# Redesigning a minibinder against a YbaK domain protein

The target is a YbaK/aminoacyl-tRNA synthetase-associated domain-containing protein from Paenibacillaceae.

Target sequence: MEQLKAILGKSKFSYELIQHEKPIISAQDGADYFGIEIGQTAPTLIIKTDKGFFSLIVSGNRGKVNFDEIAEILGCSQVKLASRKEVQKVTGFEVGSVPLIGLVLPCVIDKYLYHYPFIYGGTGERTCTLKIEPQALEELNQVKAIFG

Starting binder sequence: MNLTPEQKKAFKKILRLMLAAAEAIGKEGDEDAAVLFAELMLLKENSSEEEMKEIYRKAIRIARKHGGKYEKDREEVRKAFRKLFGDEDPEQ

Predicted starting complex, target first:
């Protein structure tokens, strides 16, 4: 949390760190809690490829993610979700709480997120949500590709 | 497609029960459950009946590895599924 606040404090982007007592894990629960379109939710997944691990930031409105498309964009032969143990090892976070920014990983972003003035994503804590402009992702993360 | 309040309640029960079970089983080392947990994080209330049946069948297959431990949860989910999509049995 302190590292995330330091990154955000240096940024020129509008943001809000929203504390909530009920843990939020799923995109649908987040949309219901905040009263927003599910597409504004931005869960972060970790994918394993033959070129290493990437964070994958997905719009809650995406539906099923097409891993073949992501493999083509990255120039990889295979893409799959990282295991629970791999996620913790490479990020230090649990699946379901992976932060939206601040990971030391290359990043792939769902282009649907850019349809919204603000998106709502993880902070490393299931009881805290980051509301931020989607344009901040390209400035604050190491973006390798945008898919969708 | 807007769900009725009753249908939304049914969807939320399905999601809550499946997420809790998938997380617990995944933490025991079952990688299929860990993958299902991630899929459930992205499941939408306006998902198609076909997509919901696929998720449900995956959940049943995983739960069967653990004997009857999740049988009551399975029955609760089955009832909620019928409320969401009508009387059709999702296990057929």
């Amino acid at each position: 949390m302190e590292q995330l606040k330091a990154i955000l404090g240096k940024s020129k982007f509008s943001y809000e760190l929203i504390q909530h007592e009920k843990p939020i894990i799923s995109a649908q629960d987040g949309a219901d809690y905040f009263g927003i379109e599910i597409g504004q939710t931005a869960p972060t997944l970790i994918i394993k490829t033959d070129k290493g691990f990437f964070s994958l930031i997905v719009s809650g409105n995406r539906g099923k993610v097409n891993f073949d498309e992501i493999a083509e964009i990255l120039g990889c032969s295979q893409v799959k979700l990282a295991s629970r143990k791999e996620v913790q090892k490479v990020t230090g976070f649990e699946v379901g709480s992976v932060p939206l920014i601040g990971l030391v990983l290359p990043c792939v972003i769902d282009k649907y997120l850019y349809h919204y003035p603000f998106i709502y994503g993880g902070t490393g804590e299931r009881t805290c949500t980051l509301k931020i402009e989607p344009q901040a992702l390209e400035e604050l993360n190491q973006v390798k590709a945008i898919f969708g | 497609m807007n769900l009725t309040p009753e249908q939304k309640k049914a969807f939320k029960k399905i999601l809550r029960l499946m997420l809790a079970a998938a997380e617990a089983i995944g933490k025991e080392g079952d990688e299929d459950a860990a993958v299902l947990f991630a899929e459930l994080m992205l499941l939408k209330e306006n998902s198609s009946e076909e997509e919901m049946k696929e998720i449900y069948r995956k959940a049943i297959r995983i739960a069967r590895k653990h004997g009857g431990k999740y049988e009551k949860d399975r029955e609760e989910v089955r009832k909620a599924f019928r409320k969401l999509f009508g009387d059709e049995d999702p296990e057929q």

All structures and binding effects described here come from computation, not from measurement.

## The first two helices and the tail

The first mutant combines F11D and L19R in binder helix 1 with E31K in helix 2, and it underperforms the starting design by a wide margin in silico. Originally, F11 rests against target Q28, L19 grazes target S26 and E31 lies against target S83. The mutant cannot be placed reliably on the target. Putting charges at two hydrophobic positions may disturb helix 1, but that effect cannot be separated from the charge reversal at 31. The starting design remains the template, the design on which further changes are made.

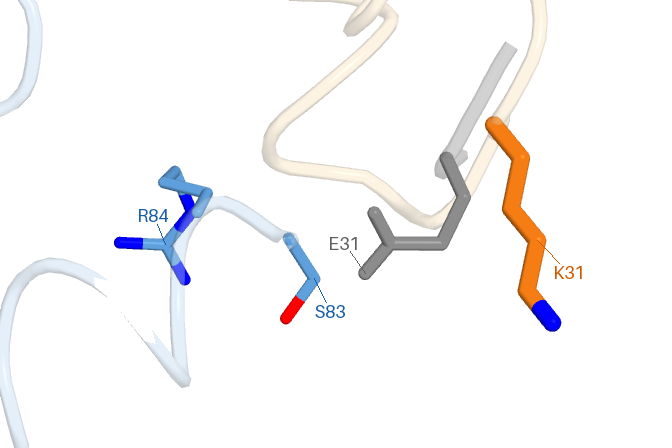
E31K laid onto the earlier design's pose, with the old side chain in gray, the new one in orange and target S83 and R84 in blue. Here and below, any dashes link polar atoms that lie close in one sampled model; a bond that most other predictions lack is treated as absent in the text.

P90M, in the binder's C-terminal tail, is computed to be favorable. Neither proline nor methionine makes a lasting contact with the target. Elsewhere, binder R16 gains a salt bridge to target D29, E45 no longer sits close to the like charge of target D32, and F11 loses its packing on target Q28. Better charge pairing could account for the gain, though how the tail would bring it about is unclear. P90M joins the template.

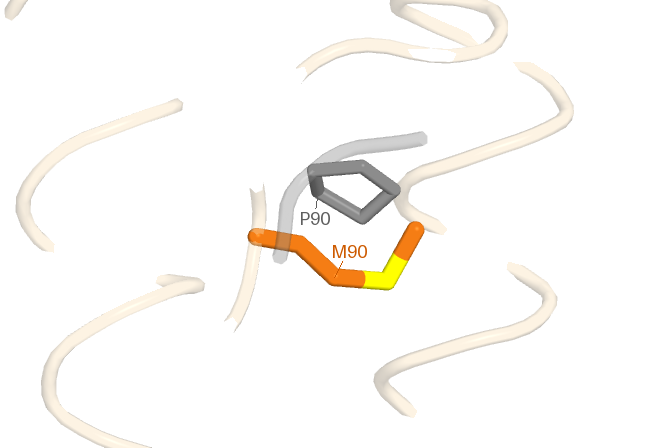
P90M, with the old binder laid onto the new pose and no target residue near enough to draw.

L40A, in helix 2, is inferior to this template by the score. The leucine only brushes target S26, and alanine keeps no target contact. Its neighbor M41, however, comes off target L45, and new polar links from binder E51 and E54 to target K64 do not compensate. The leucine may help position this stretch of helix, and it stays.

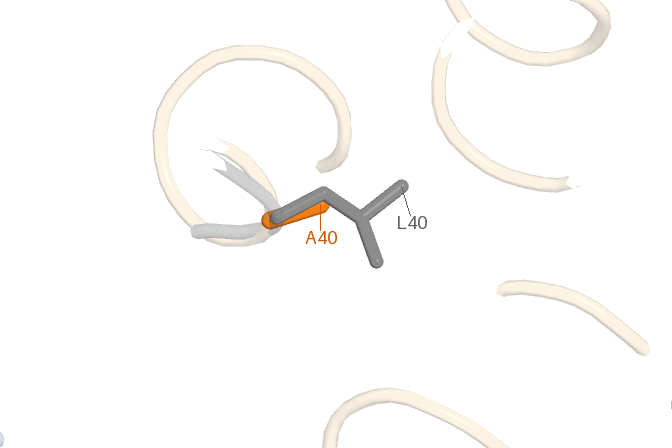
L40A, with no target residue within drawing range.

## The loop after helix 2, and helix 3

K44N, in the loop following helix 2, is expected to enhance affinity. The lysine lies against target I38 and hydrogen bonds to target N61, including its backbone. Asparagine keeps I38, adds packing on target Q28 and bonds to the backbone of target G60 instead. Binder F11 and L15 also settle against Q28, and L42 against target V58. A shorter, neutral side chain plausibly lets the binder seat more snugly while still satisfying a backbone group. The template now carries P90M and K44N.

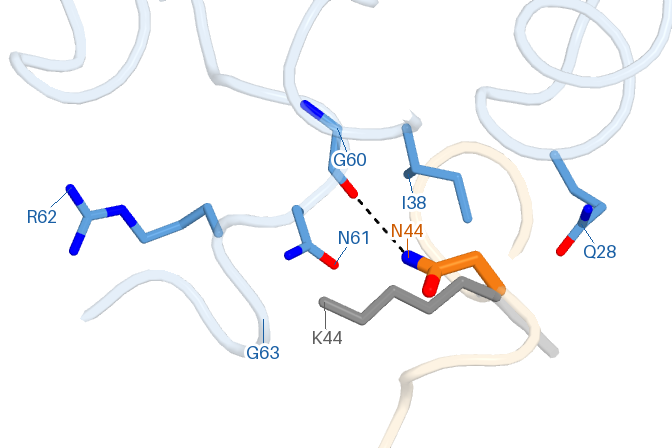
K44N among target Q28, I38 and the stretch from G60 to G63.

Y56F, in helix 3, makes no appreciable computed difference. Neither ring holds a contact with the target, so the hydroxyl appears dispensable. Binder F11 slips off target Q28 at no evident cost, and the template keeps Y56.

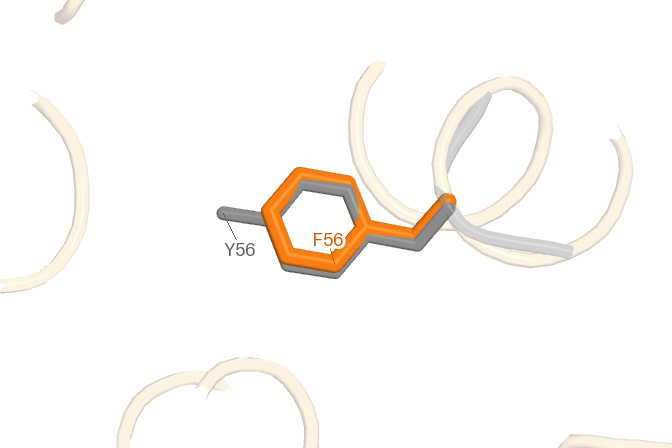
Y56F, with no target residue close enough to show.

## Helices 1 and 2 and their surroundings

F37Y and L42H in helix 2, together with E45H in the loop, are computed to be strongly unfavorable. In the template, F37 sits against target I25 and V95, and L42 against target P43 and V58, while E45 hydrogen bonds to target Q28 and touches target I38. No dependable binding mode emerges for the mutant. A likely reason is that a hydroxyl and an imidazole are costly to bury against nonpolar side chains, although no single change can be blamed.

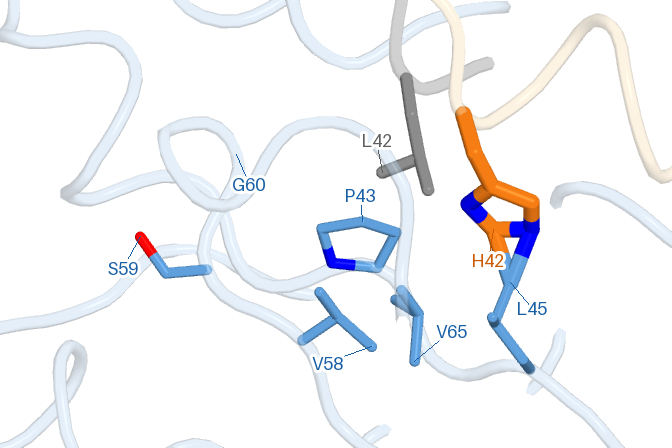
L42H with target P43, L45, V58, S59, G60 and V65.

A mutant with F11L, L15F and E23L, all in helix 1, is far inferior by the score. F11 and L15 normally lean on target Q28, and E23 forms a salt bridge with target R126 despite the nearby negative charge of target E94. The mutant's position on the target is uncertain. Leucine cannot make that salt bridge, and swapping the two hydrophobic shapes may spoil the fit around Q28. Either could contribute.

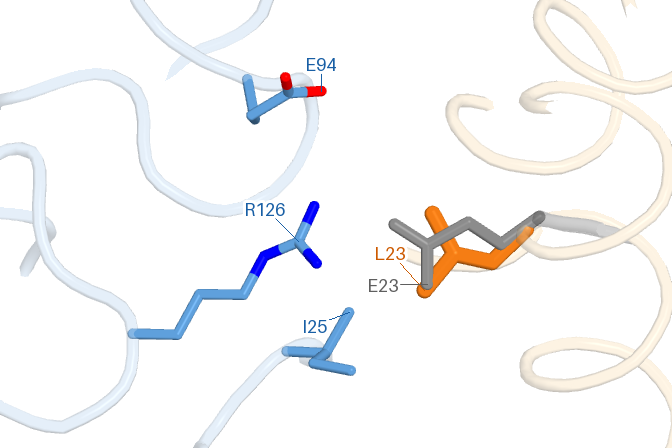
E23L beside target I25, E94 and R126.

D73E, in helix 4, underperforms the template in silico. Neither acid has a steady partner on the target, and the contacts offer no explanation.

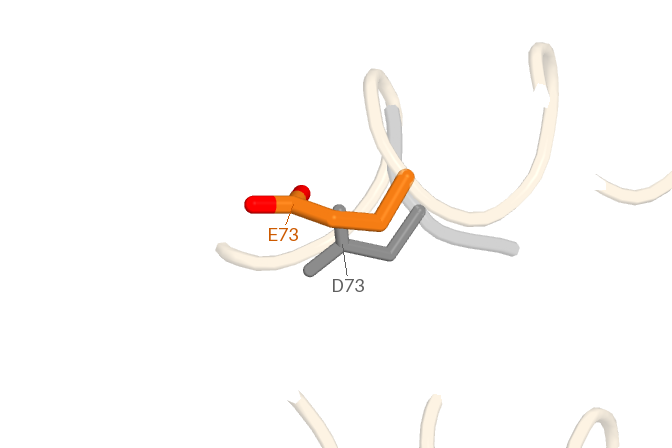
D73E, with no target residue near enough to appear.

The helix 1 change R16E is expected to reduce affinity. Arginine pairs with target D29, although it also lies near the positive target K22. Glutamate loses D29 without picking up K22, and a new hydrogen bond from binder N46 to target N61 does not make up the difference. This suggests that D29 sets the charge preferred here.

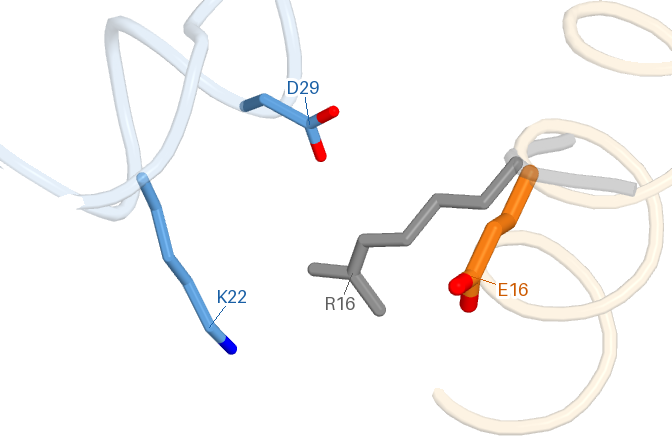
R16E with target K22 and D29.

Back in helix 2, L40H is computed to be highly unfavorable. Leucine's light touch on target S26 seems too little to explain this, yet with histidine the model finds no convincing placement for the binder. Since alanine also loses ground, position 40 probably needs hydrophobic bulk to support the binder's own structure.

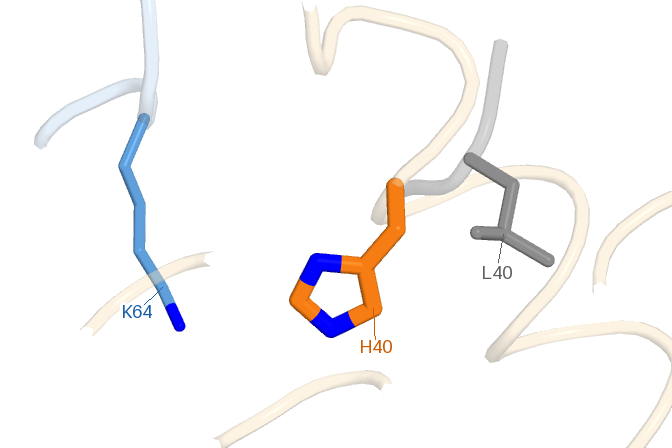
L40H near target K64.

Combining E23D and K27R in helix 1 with N44F in the loop is expected to reduce affinity sharply. In the template, E23 pairs with target R126, K27 lies along target R84, and N44 bonds to the backbone of target G60. The mutant's complex is too uncertain to read contacts from. Aspartate may fall short of R126, and phenylalanine adds bulk with no side-chain hydrogen bond, but the individual effects are unresolved.

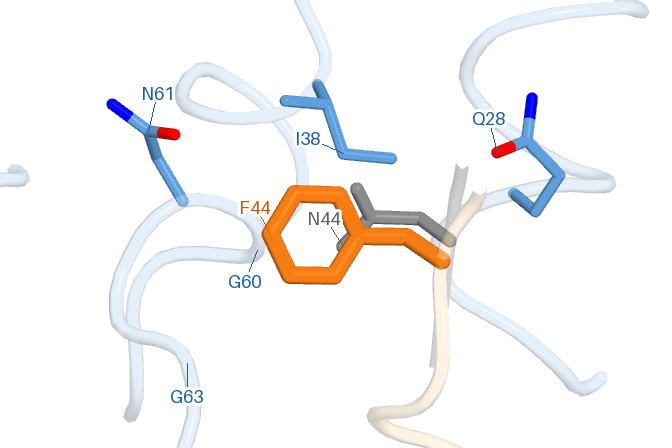
N44F amid target Q28, I38, G60, N61 and G63.

## Helices 2 and 3

The mutant carrying A34D in helix 2, with E51A and I55V in helix 3, outperforms the template in silico. Where alanine hardly reaches target R84, aspartate fits against target S83 and R84, hydrogen bonds to the R84 backbone and forms a salt bridge with its side chain. Binder A38 also comes to rest on target L81. E51A gives up only a glancing contact with target G63 and K64, and position 55 has no stable target contact in either form. A short carboxylate that engages both backbone and charge is the most plausible source of the gain, though A34D is not tested alone. All three changes enter the template.

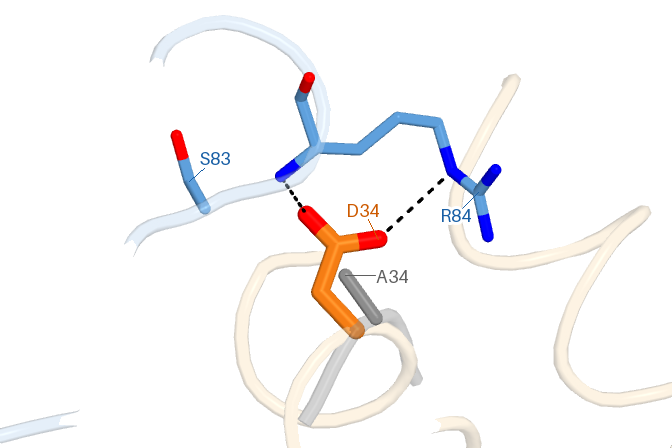
A34D with target S83 and R84.

Next door, V35I is about level with the new template by the score. Valine sits against target L81, whereas isoleucine only skims it. The extra carbon brings no better packing, and V35 is retained.

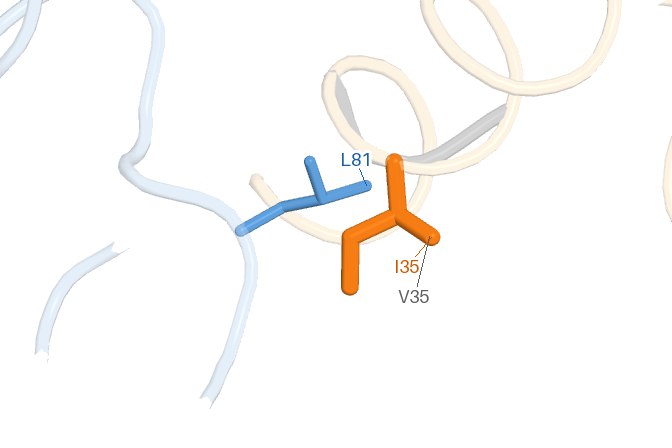
V35I next to target L81.

F37I, also in helix 2, underperforms severely in silico. The phenyl ring spans target I25 and V95, while isoleucine just reaches V95. Binder M41 picks up I25, but the salt bridge from R16 to target D29 disappears. Hydrophobicity alone seems insufficient here: the patch probably needs the reach and broad face of the ring.

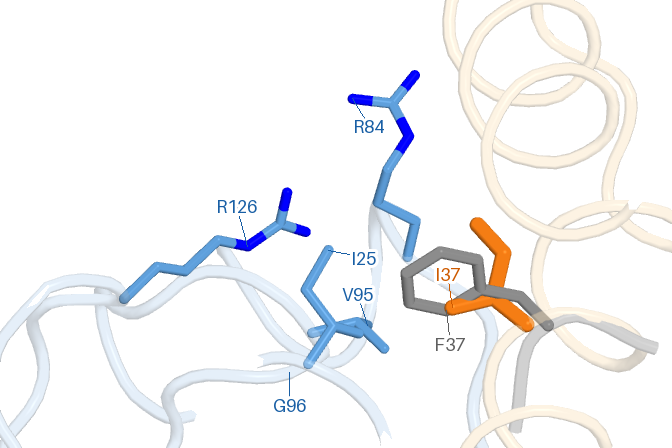
F37I surrounded by target I25, R84, V95, G96 and R126.

V35Y is computed to be unfavorable. Tyrosine still contacts target L81, as valine does, but the template's salt bridge from binder E54 to target K64 is lost. With isoleucine tolerated, one reading is that this site accepts a modest aliphatic group, whereas a large ring shifts the binder.

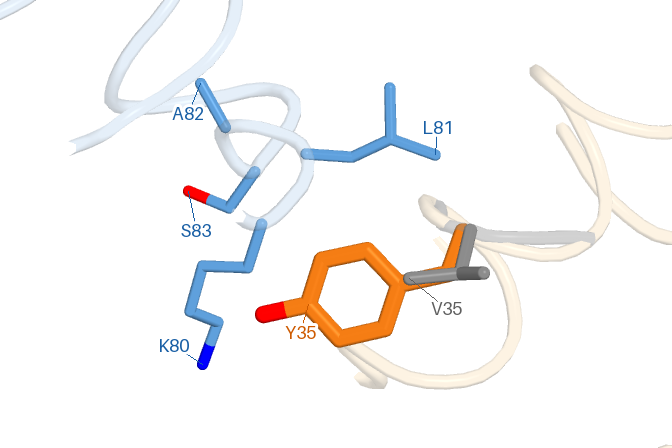
V35Y alongside target K80, L81, A82 and S83.

## Around target Q28 and D32

Together, K12R and K27Q in helix 1 and E45R in the loop are inferior to the template by the score. K12 forms a salt bridge with target D32, which R12 scarcely touches. Q27 stays against target R84 but loses the lysine's salt bridge to target E94. R45 turns a like-charge approach to D32 into a salt bridge and keeps the backbone hydrogen bond to target Q28, yet gives up the other bond to Q28 and the packing on target I38. Binder L19 gains target I25, while R16 and E54 part from target D29 and K64, respectively. The new ion pair apparently cannot repay these scattered losses.

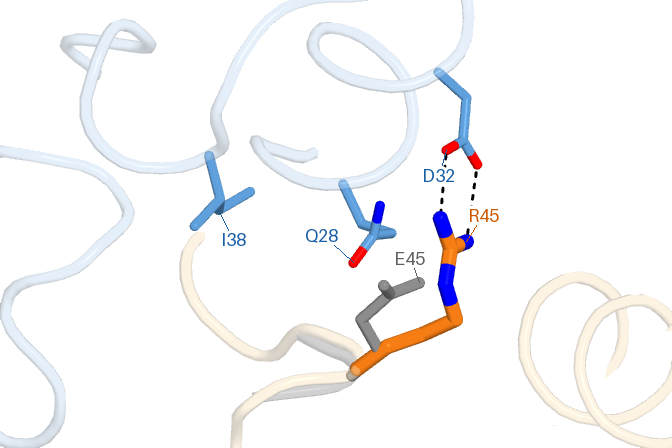
E45R with target Q28, D32 and I38.

On its own, E45K is expected to reduce affinity. Lysine removes the like-charge pairing with target D32 and preserves both the packing on target Q28 and I38 and the backbone bond to Q28. It loses glutamate's additional hydrogen bond to Q28, as arginine does. Binder K12 also stops packing against D32, and E54 releases target K64. Glutamate's hydrogen bonding seems to be worth more than its apparent repulsion costs.

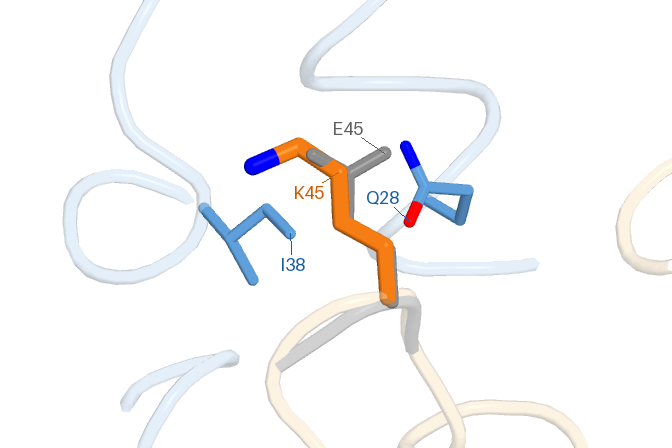
E45K beside target Q28 and I38.

K12F, in helix 1, underperforms in silico. Phenylalanine covers target Q28 and D32 as lysine does, but cannot form the salt bridge to D32. Binder E45 loses a hydrogen bond to Q28 and is no longer close to D32, and the link from E54 to target K64 breaks. The lysine's positive charge may both hold D32 and make E45 tolerable beside it, so the template keeps K12.

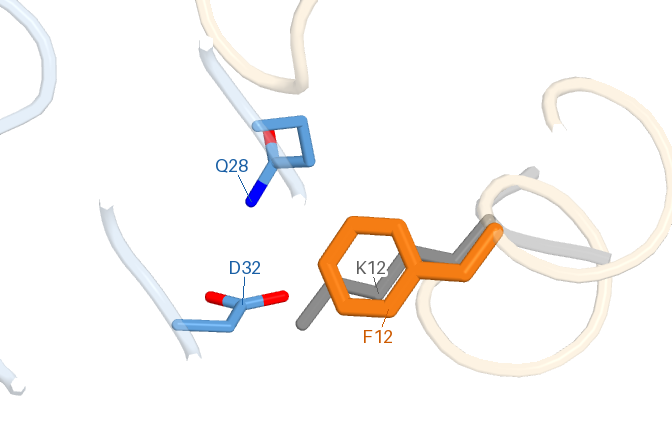
K12F against target Q28 and D32.

## The interface as a whole

The best design carries A34D, K44N, E51A, I55V and P90M. It is far superior to the starting design by the score, and its interface is predicted with confidence.

Final binder sequence: MNLTPEQKKAFKKILRLMLAAAEAIGKEGDEDADVLFAELMLLNENSSEEAMKEVYRKAIRIARKHGGKYEKDREEVRKAFRKLFGDEDMEQ

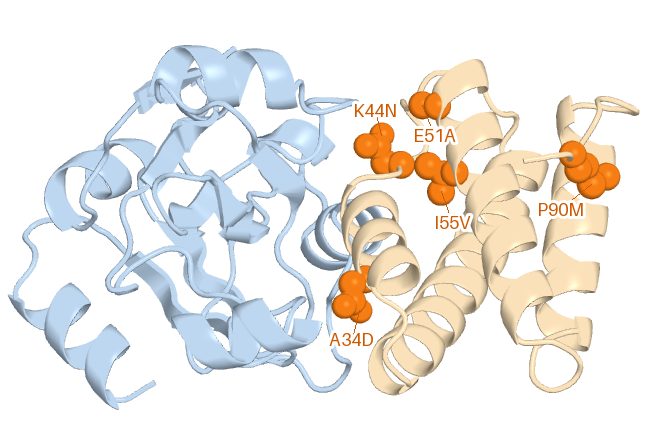
The final complex, with the target in pale blue, the binder in pale orange and the side chains that differ from the start as orange spheres.

The predictions favor a hydrophobic center on helix 2. Phenylalanine at 37, across target I25 and V95, has the clearest support. Beside it, M41 lies on target L45 and G96 and bonds backbone to backbone with target A27, and L42 covers target P43 and V58, though neither is tested alone. Valine or isoleucine suits position 35 near target L81, and leucine is preferred at 40 despite its slight contact.

Around that center, the models favor well-matched polar groups. In the loop, these are asparagine at 44 for the backbone of target G60 and glutamate at 45 for target Q28, against which F11 and L15 also rest. In helix 1, lysine at 12 and arginine at 16 answer target D32 and D29. Aspartate at 34 for target R84, glutamate at 23 for target R126 and lysine at 27 for target E94 fit the same pattern, on the weaker evidence of combined changes. E54, never varied, adds a salt bridge to target K64.

The predictions argue against shrinking the ring at 37, placing polar groups in the hydrophobic center, putting a bulky ring at 35 and removing the positive charge at 12 or 16. They also disfavor reversing the charge at 45, where a glutamate that looks mismatched makes a hydrogen bond that its positive replacements lose.